# A nanobody against a cyanobacterial ABC transporter

The target is an ABC transporter from Cyanobacteriota, possibly a single domain of it: MVKDSQVTITRIRMRIPKTLQREPVISTLVSEYGLRVTITAALLGVNGKEDGWFDLHLQGNQNQLDRGIHYLTSLNIEVWLEGESEGIV

The starting binder is a nanobody (VHH): DVQLQASGGGSVQAGGSLRLSCVASQNPFSFYFMGWYRQVPGSQRERVALITRVGTVYAGSVEGRFTISRDNAKNSIYLQMNNLKPEDSAVYYCRALRRGSYWGQGTQVTVSS

Modelled complex:
């Protein structure tokens, strides 16, 4: 609950269900939640019949991260935190 | 370290209610979310309900019947389960997300018809 205004880099893994292939999830994290997003790994099915797996670096302050993670969970996207660090990579 | 203790499971007839509790070793607001998952043998663990710093999220199958809540003074979250159905039978797990994912021990819910 500290560092509300500090920018951090949060590493997440997310699984986007195949039923959400039409949802602009990553672009929404940027455009609506103000996060700077780096895709560090991605695994997608060839025919679009499998879940998508993404490793992301999310850069933002705590409020941006809280709202972004809530958005992901509201879509039933499974989220794992892989680590956090301060500053920009 | 984060420690989570889940309780409140039991056996109930269809249409009945149960209330699950999960006590955390830290204030629930220190987590991005806390919540409940459930698992039947041979299946993957599924999300039931989450509470974040900004709101709540429910699986469609339980919306309107289950209510997640938080009591920061008791470092606890709760799952009020109403109008229980046999398909709600499962082991229920409490989860918290911060610098990792932390899980409580399971508590069995059994709904008989």
């Amino acid at each position: 609950m500290v560092k509300d205004s500090q920018v951090t880099i949060t590493r997440i893994r997310m699984r986007i269900p195949k039923t959400l292939q039409r949802e602009p999830v990553i672009s929404t994290l940027v455009s609506e939640y103000g996060l700077r997003v780096t895709i560090t790994a991605a695994l997608l099915g060839v025919n679009g019949k499998e879940d998508g797996w993404f490793d992301l670096h999310l850069q933002g302050n705590q409020n941006q991260l809280d709202r972004g993670i809530h958005y992901l969970t509201s879509l039933n996207i499974e989220v794992w935190l892989e680590g956090e660090s301060e500053g920009i990579v | 370290d984060v420690q989570l203790q889940a309780s409140g499971g039991g056996s109930v007839q269809a249409g009945g209610s149960l209330r699950l509790s999960c006590v955390a070793s830290q204030n629930p607001f220190s987590f991005y979310f806390m919540g409940w998952y459930r698992q039947v043998p041979g299946s993957q663990r599924e999300r039931v309900a989450l509470i974040t710093r900004v709101g709540t999220v429910y699986a469609g199958s339980v919306e309107g019947r289950f209510t997640i809540s938080r009591d920061n003074a008791k470092n606890s979250i709760y799952l009020q389960m109403n109008n229980l159905k046999p398909e709600d039978s499962a082991v229920y797990y409490c989860r918290a997300l911060r610098r990792g994912s932390y899980w409580g021990q399971g508590t069995q819910v059994t709904v008989s018809s």

The site on the target spans a helical face from Gln62 to Ser74, a short loop, and strand residues Glu78 to Leu81, together with Thr10. The binder's CDR1 and CDR2 lie against the helix, while CDR3 and part of the framework meet the strand. Numbering is sequential along each chain, not by an antibody scheme.

All structures and outcomes here are computed predictions, and real binding may differ. Each step modifies the working design, the best one so far.

## CDR2 and the target helix

Step 1 is Val54→Arg, at a CDR2 residue that rests against target His70. After this change, the binder is predicted to show a large loss in affinity relative to the working design. No reliable complex emerges. A long, charged side chain may be hard to accommodate where a compact valine sat.

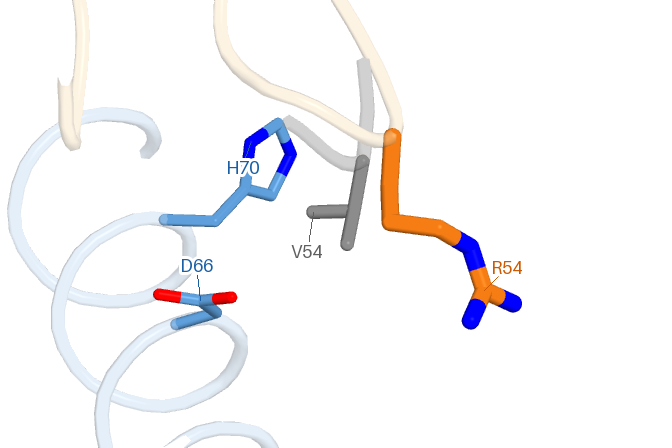
Val54→Arg, laid onto the earlier pose near target Asp66 and His70, with the old side chain gray, the new one orange and target residues blue. Throughout, dashed lines are the polar contacts of just the one model drawn; the text goes by what most predictions agree on, which may be fewer bonds.

Step 2, Arg53→Gly, replaces a CDR2 side chain that lies against target Asp66 and forms a salt bridge with it. This binder is a much weaker predicted hit, with no well-defined placement. Glycine offers neither charge nor packing, which suggests that the pairing with Asp66 anchors the loop.

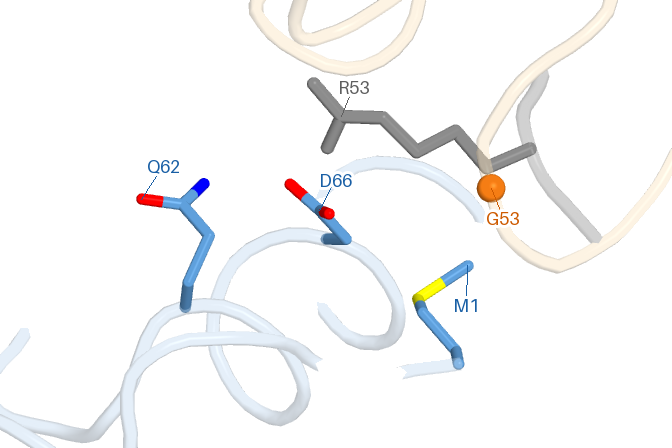
Arg53→Gly with target Met1, Gln62 and Asp66.

Step 3 combines Phe33→Leu in CDR1 with Arg53→Ala and Val54→Ile. The original residues contact target Thr73, Asp66 and His70, respectively. The set makes predicted binding much weaker, and the docking is uncertain. Losing the salt bridge could be enough, but the three effects cannot be separated.

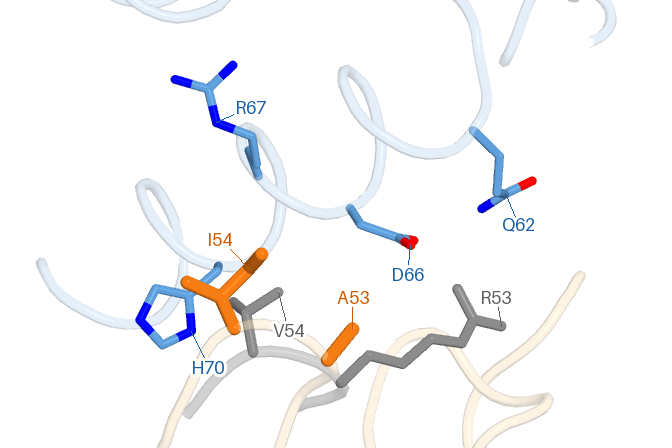
Val54→Ile and Arg53→Ala with target Gln62, Asp66, Arg67 and His70.

## The rim of the interface

Step 4 is Arg98→Gly in CDR3, where the arginine only grazes target Leu81 and Glu84. Afterward the binder shows a predicted gain in affinity, and it becomes the working design. Gly98 itself makes little contact, but binder Leu97 now packs against target Val79 and Trp80, and binder Tyr37 against Glu78. A smaller, more flexible residue may let CDR3 settle against the strand.

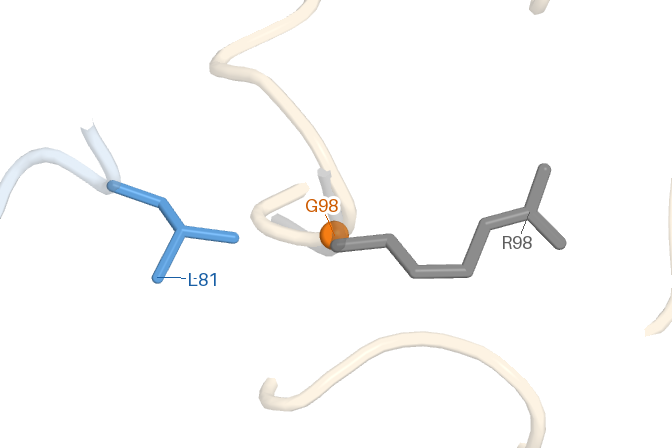
Arg98→Gly beside target Leu81.

Step 5, Thr52→Leu, alters a CDR2 residue that both hydrogen-bonds to and packs against target His70. The result is a far weaker predicted hit than the working design, without a dependable pose. Leucine lacks the hydroxyl and adds bulk, and either could unseat the loop.

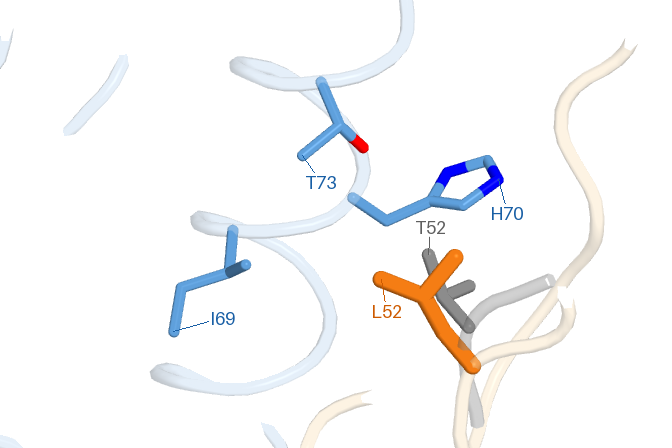
Thr52→Leu with target Ile69, His70 and Thr73.

Step 6 is Ser101→Asp, at a CDR3 position that brushes target Trp80. It makes predicted binding stronger and is carried forward. The aspartate remains peripheral. Binder Tyr32 gains a hydrogen bond to target Thr10 and packs against Glu84 instead of Leu81, while binder Arg47 and Leu97 lose packing with Asn76 and Val79, respectively. These shifts do not clearly explain the gain.

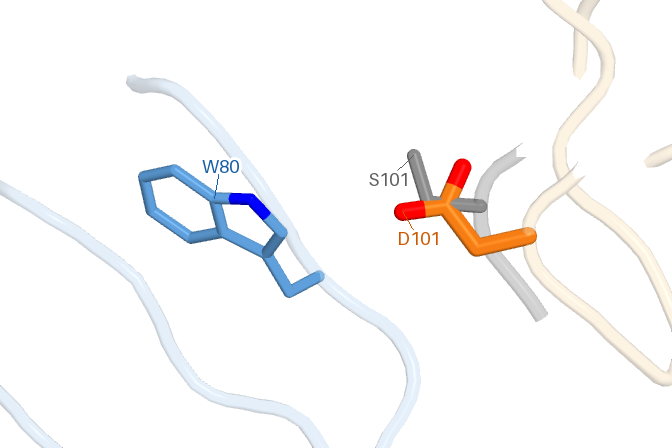
Ser101→Asp beside target Trp80.

Step 7 brings Phe29→Ser, Thr56→Ile and Arg99→Ser, one in each CDR. Phe29 has no lasting target contact at this stage, Thr56 skims target His70, and Arg99 skims Leu81 and Glu84. With these changes, the binder is expected to gain substantially in affinity, and all three are kept. None of the new residues makes appreciable contact, although binder Tyr32 now packs against target Thr10 and lets go of Glu84. The benefit may come through loop shape and cannot be assigned to one change.

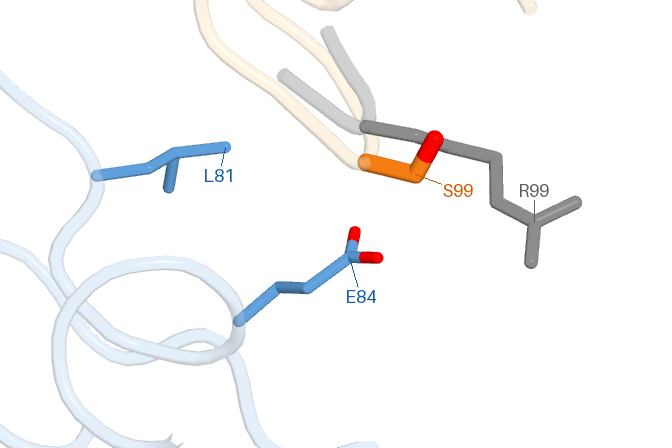
Arg99→Ser with target Leu81 and Glu84.

Step 8, Gly55→Thr, adds a side chain in CDR2 where the glycine has only slight contact with target His70. This binder is a much weaker predicted hit and cannot be placed with confidence. The turn may need a backbone geometry that glycine adopts easily and a β-branched residue does not.

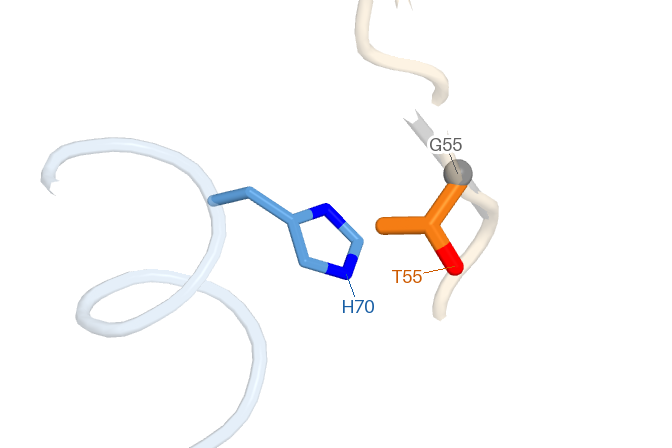
Gly55→Thr, laid onto the earlier pose beside target His70.

## Contacts across the strand and helix

Step 9 is Leu97→Phe, at the CDR3 residue that sits against target Leu81. It leaves predicted binding essentially unchanged, so leucine stays. The ring reaches target Val79 and Trp80 as well as Leu81. This patch apparently accepts either hydrophobic side chain without rewarding the extra surface.

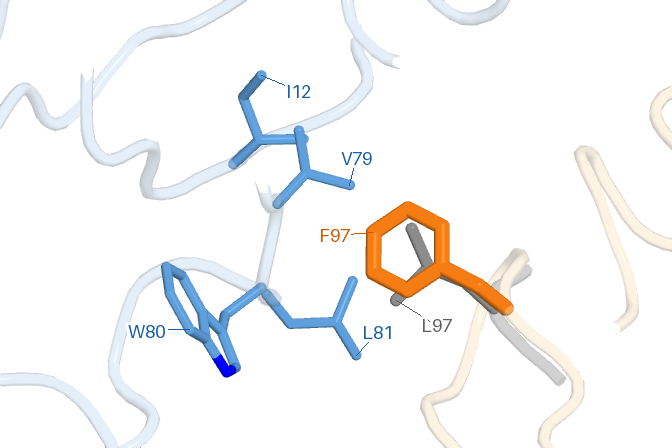
Leu97→Phe with target Ile12, Val79, Trp80 and Leu81.

Step 10 combines Phe33→Met, Thr52→Ser and Gly98→Val. Phe33 lies against target Ile69 and Thr73, Thr52 bonds to and packs against His70, and Gly98 grazes Leu81. Afterward the binder shows a predicted loss in affinity. Met33 retains only a trace of contact with Thr73, Ser52 keeps the hydrogen bond but not the packing, and Val98 stays marginal. Binder Tyr32 shifts from Thr10 toward Gln62, Asp66 and Leu81, and binder Tyr37 releases Glu78. A looser fit to the helix is a plausible cause, though no single change is isolated.

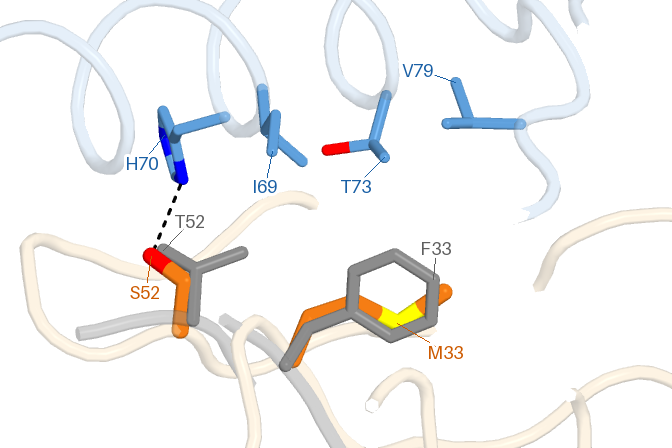
Phe33→Met and Thr52→Ser with target Ile69, His70, Thr73 and Val79.

Step 11 applies Phe33→Leu, Arg53→Tyr and Gly55→Val. The old residues cover target Ile69 and Thr73, pair with Asp66, and brush His70, respectively. The variant is a far weaker predicted hit, with no trustworthy complex. It removes both the positive charge and the turn glycine, so there is more than one likely cause.

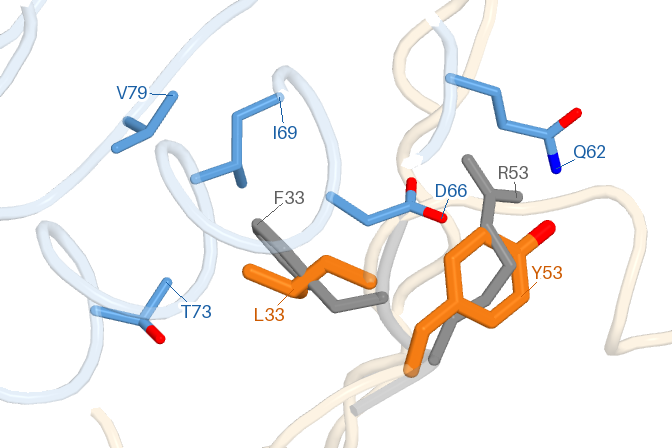
Phe33→Leu and Arg53→Tyr, laid onto the earlier pose with target Gln62, Asp66, Ile69, Thr73 and Val79.

## CDR3 and the edge of the site

Step 12 is Gly100→Asp, at a position in faint contact with target Leu81. It makes predicted binding weaker. The aspartate is equally marginal, so contacts offer no explanation. Reduced loop flexibility or repulsion from the target's nearby glutamates may contribute.

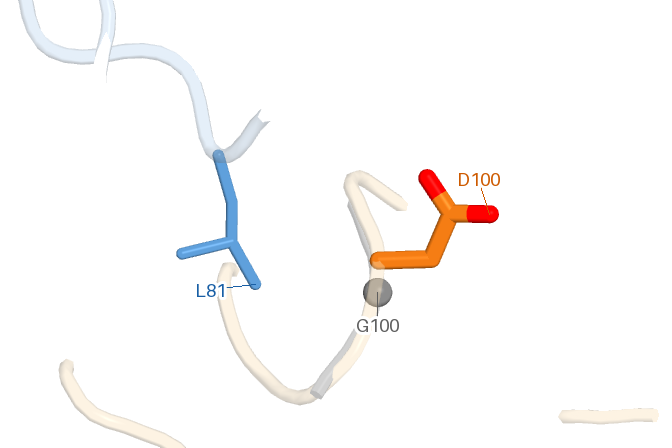
Gly100→Asp beside target Leu81.

Step 13, Asp101→Lys, reverses the charge of a residue that skims target Trp80 and Leu81. The binder shows predicted parity with the working design, which keeps its aspartate. Lys101 drifts toward target Glu84, Ser85 and Glu86. The backbones of binder Gly98 and Ser99 hydrogen-bond to Glu84, and binder Tyr32 meets Asp66. Since either charge serves, the gain in step 6 probably does not depend on a negative charge.

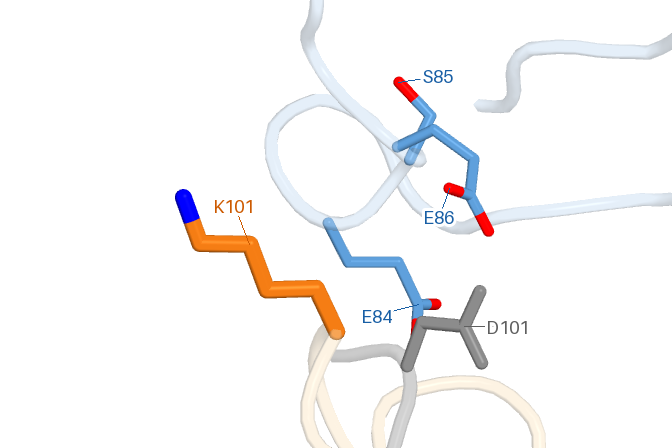
Asp101→Lys with target Glu84, Ser85 and Glu86, the old binder laid onto the new pose.

Step 14 restores three starting residues through Ile56→Thr, Gly98→Arg and Asp101→Ser. The outgoing residues only brush target His70, Leu81, and Trp80 with Leu81, respectively. This binder is a much weaker predicted hit. The restored residues remain peripheral, and binder Tyr32 regains packing on Leu81, which does little to explain the drop. The result agrees with steps 4 and 6, and indicates that Ser29 and Ser99 alone do not sustain the earlier gains.

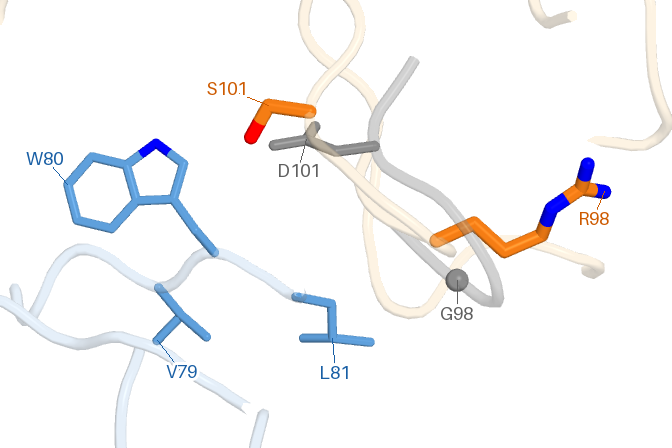
Asp101→Ser and Gly98→Arg with target Val79, Trp80 and Leu81.

## The Asp66 region and other contacts

Step 15 is Arg53→Lys, at the binder's salt bridge to target Asp66. It makes predicted binding weaker. Lysine preserves both the bridge and the packing, and the loss is milder than with glycine. Charge therefore seems to supply part of what is needed, with arginine's broad guanidinium group perhaps fitting the carboxylate better.

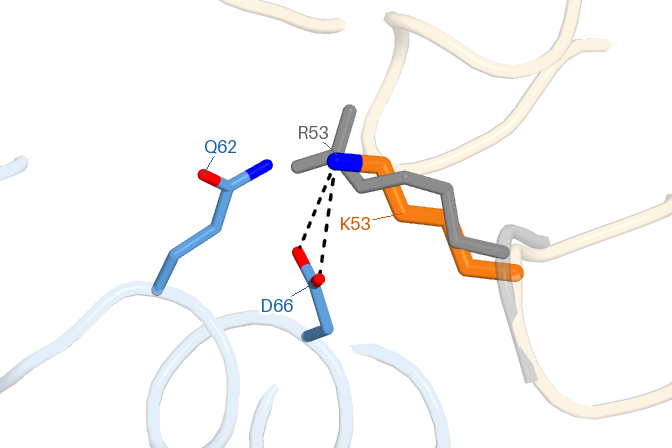
Arg53→Lys with target Gln62 and Asp66.

Step 16 combines Arg53→Gln, Leu97→Lys and Gly98→Lys. Arg53 pairs with target Asp66, while Leu97 packs against Leu81 and Gly98 grazes it. After these changes, the binder is predicted to lose much of its affinity, and its position is unresolved. The lost salt bridge and a charge facing the hydrophobic strand patch could both contribute.

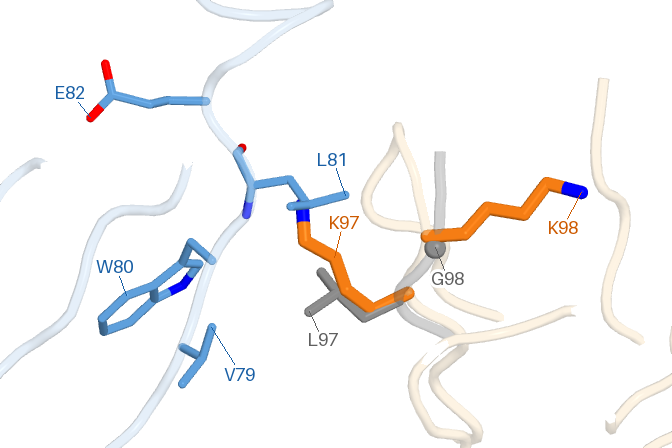
Leu97→Lys and Gly98→Lys, laid onto the earlier pose with target Val79, Trp80, Leu81 and Glu82.

Step 17 applies Arg53→Gln, Val54→Leu and Asp101→Met. Arg53 bridges to target Asp66, Val54 now nestles among Asp66, Arg67 and His70, and Asp101 skims Trp80 and Leu81. The variant is a far weaker predicted hit, with no convincing pose. This fits every other removal of the charge at position 53, although the accompanying changes may share responsibility.

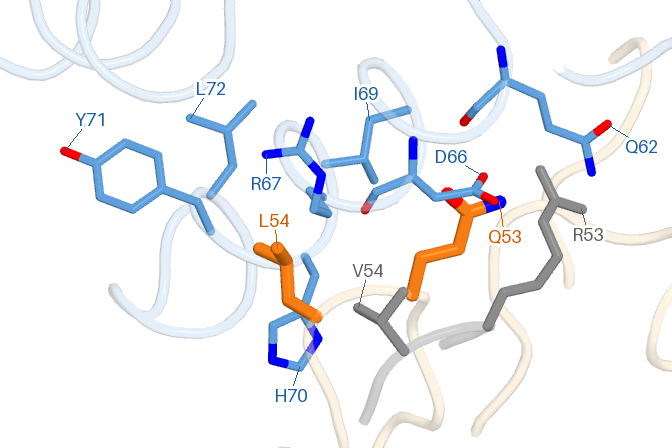
Val54→Leu and Arg53→Gln, laid onto the earlier pose with target residues including Asp66, Arg67 and His70.

## What the target asks of a binder

The best design is the one from step 7, carrying Phe29→Ser, Thr56→Ile, Arg98→Gly, Arg99→Ser and Ser101→Asp. Its interface is confidently modelled, and its predicted binding is far stronger than that of the starting nanobody.

Final sequence: DVQLQASGGGSVQAGGSLRLSCVASQNPSSFYFMGWYRQVPGSQRERVALITRVGIVYAGSVEGRFTISRDNAKNSIYLQMNNLKPEDSAVYYCRALGSGDYWGQGTQVTVSS

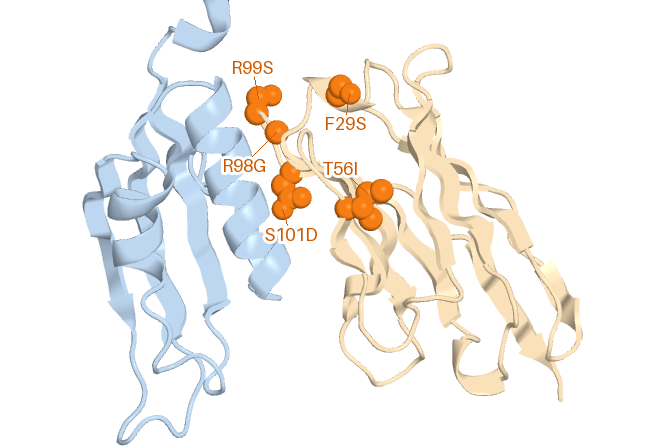
The final complex, with the target pale blue, the binder pale orange and side chains that differ from the start as orange spheres.

Along the helix, the predictions favor arginine at binder position 53 opposite target Asp66, and a small hydroxyl-bearing threonine at 52 against His70. They also favor compact Val54, Gly55 in the turn, and aromatic Phe33 over target Ile69 and Thr73, though position 33 is only changed in combinations.

Along the strand, binder position 97 suits a hydrophobic side chain, leucine or phenylalanine, against target Leu81. Binder Arg47 and Arg95 form salt bridges with target Glu78, and Tyr37 hydrogen-bonds to it. Binder Tyr32 spans target Thr10, Leu65 and Ile69, while Leu50 and Val57 rest on Thr73. These last six binder residues are never varied, so their importance is inferred from the structure alone.

The predicted gains all come from positions with little direct contact. They favor small residues at binder positions 98 to 100, with either aspartate or lysine at 101. The changes to avoid are removing the charge at 53, adding bulk at 52, 54 or 55, restoring arginine at 98, and placing aspartate at 100.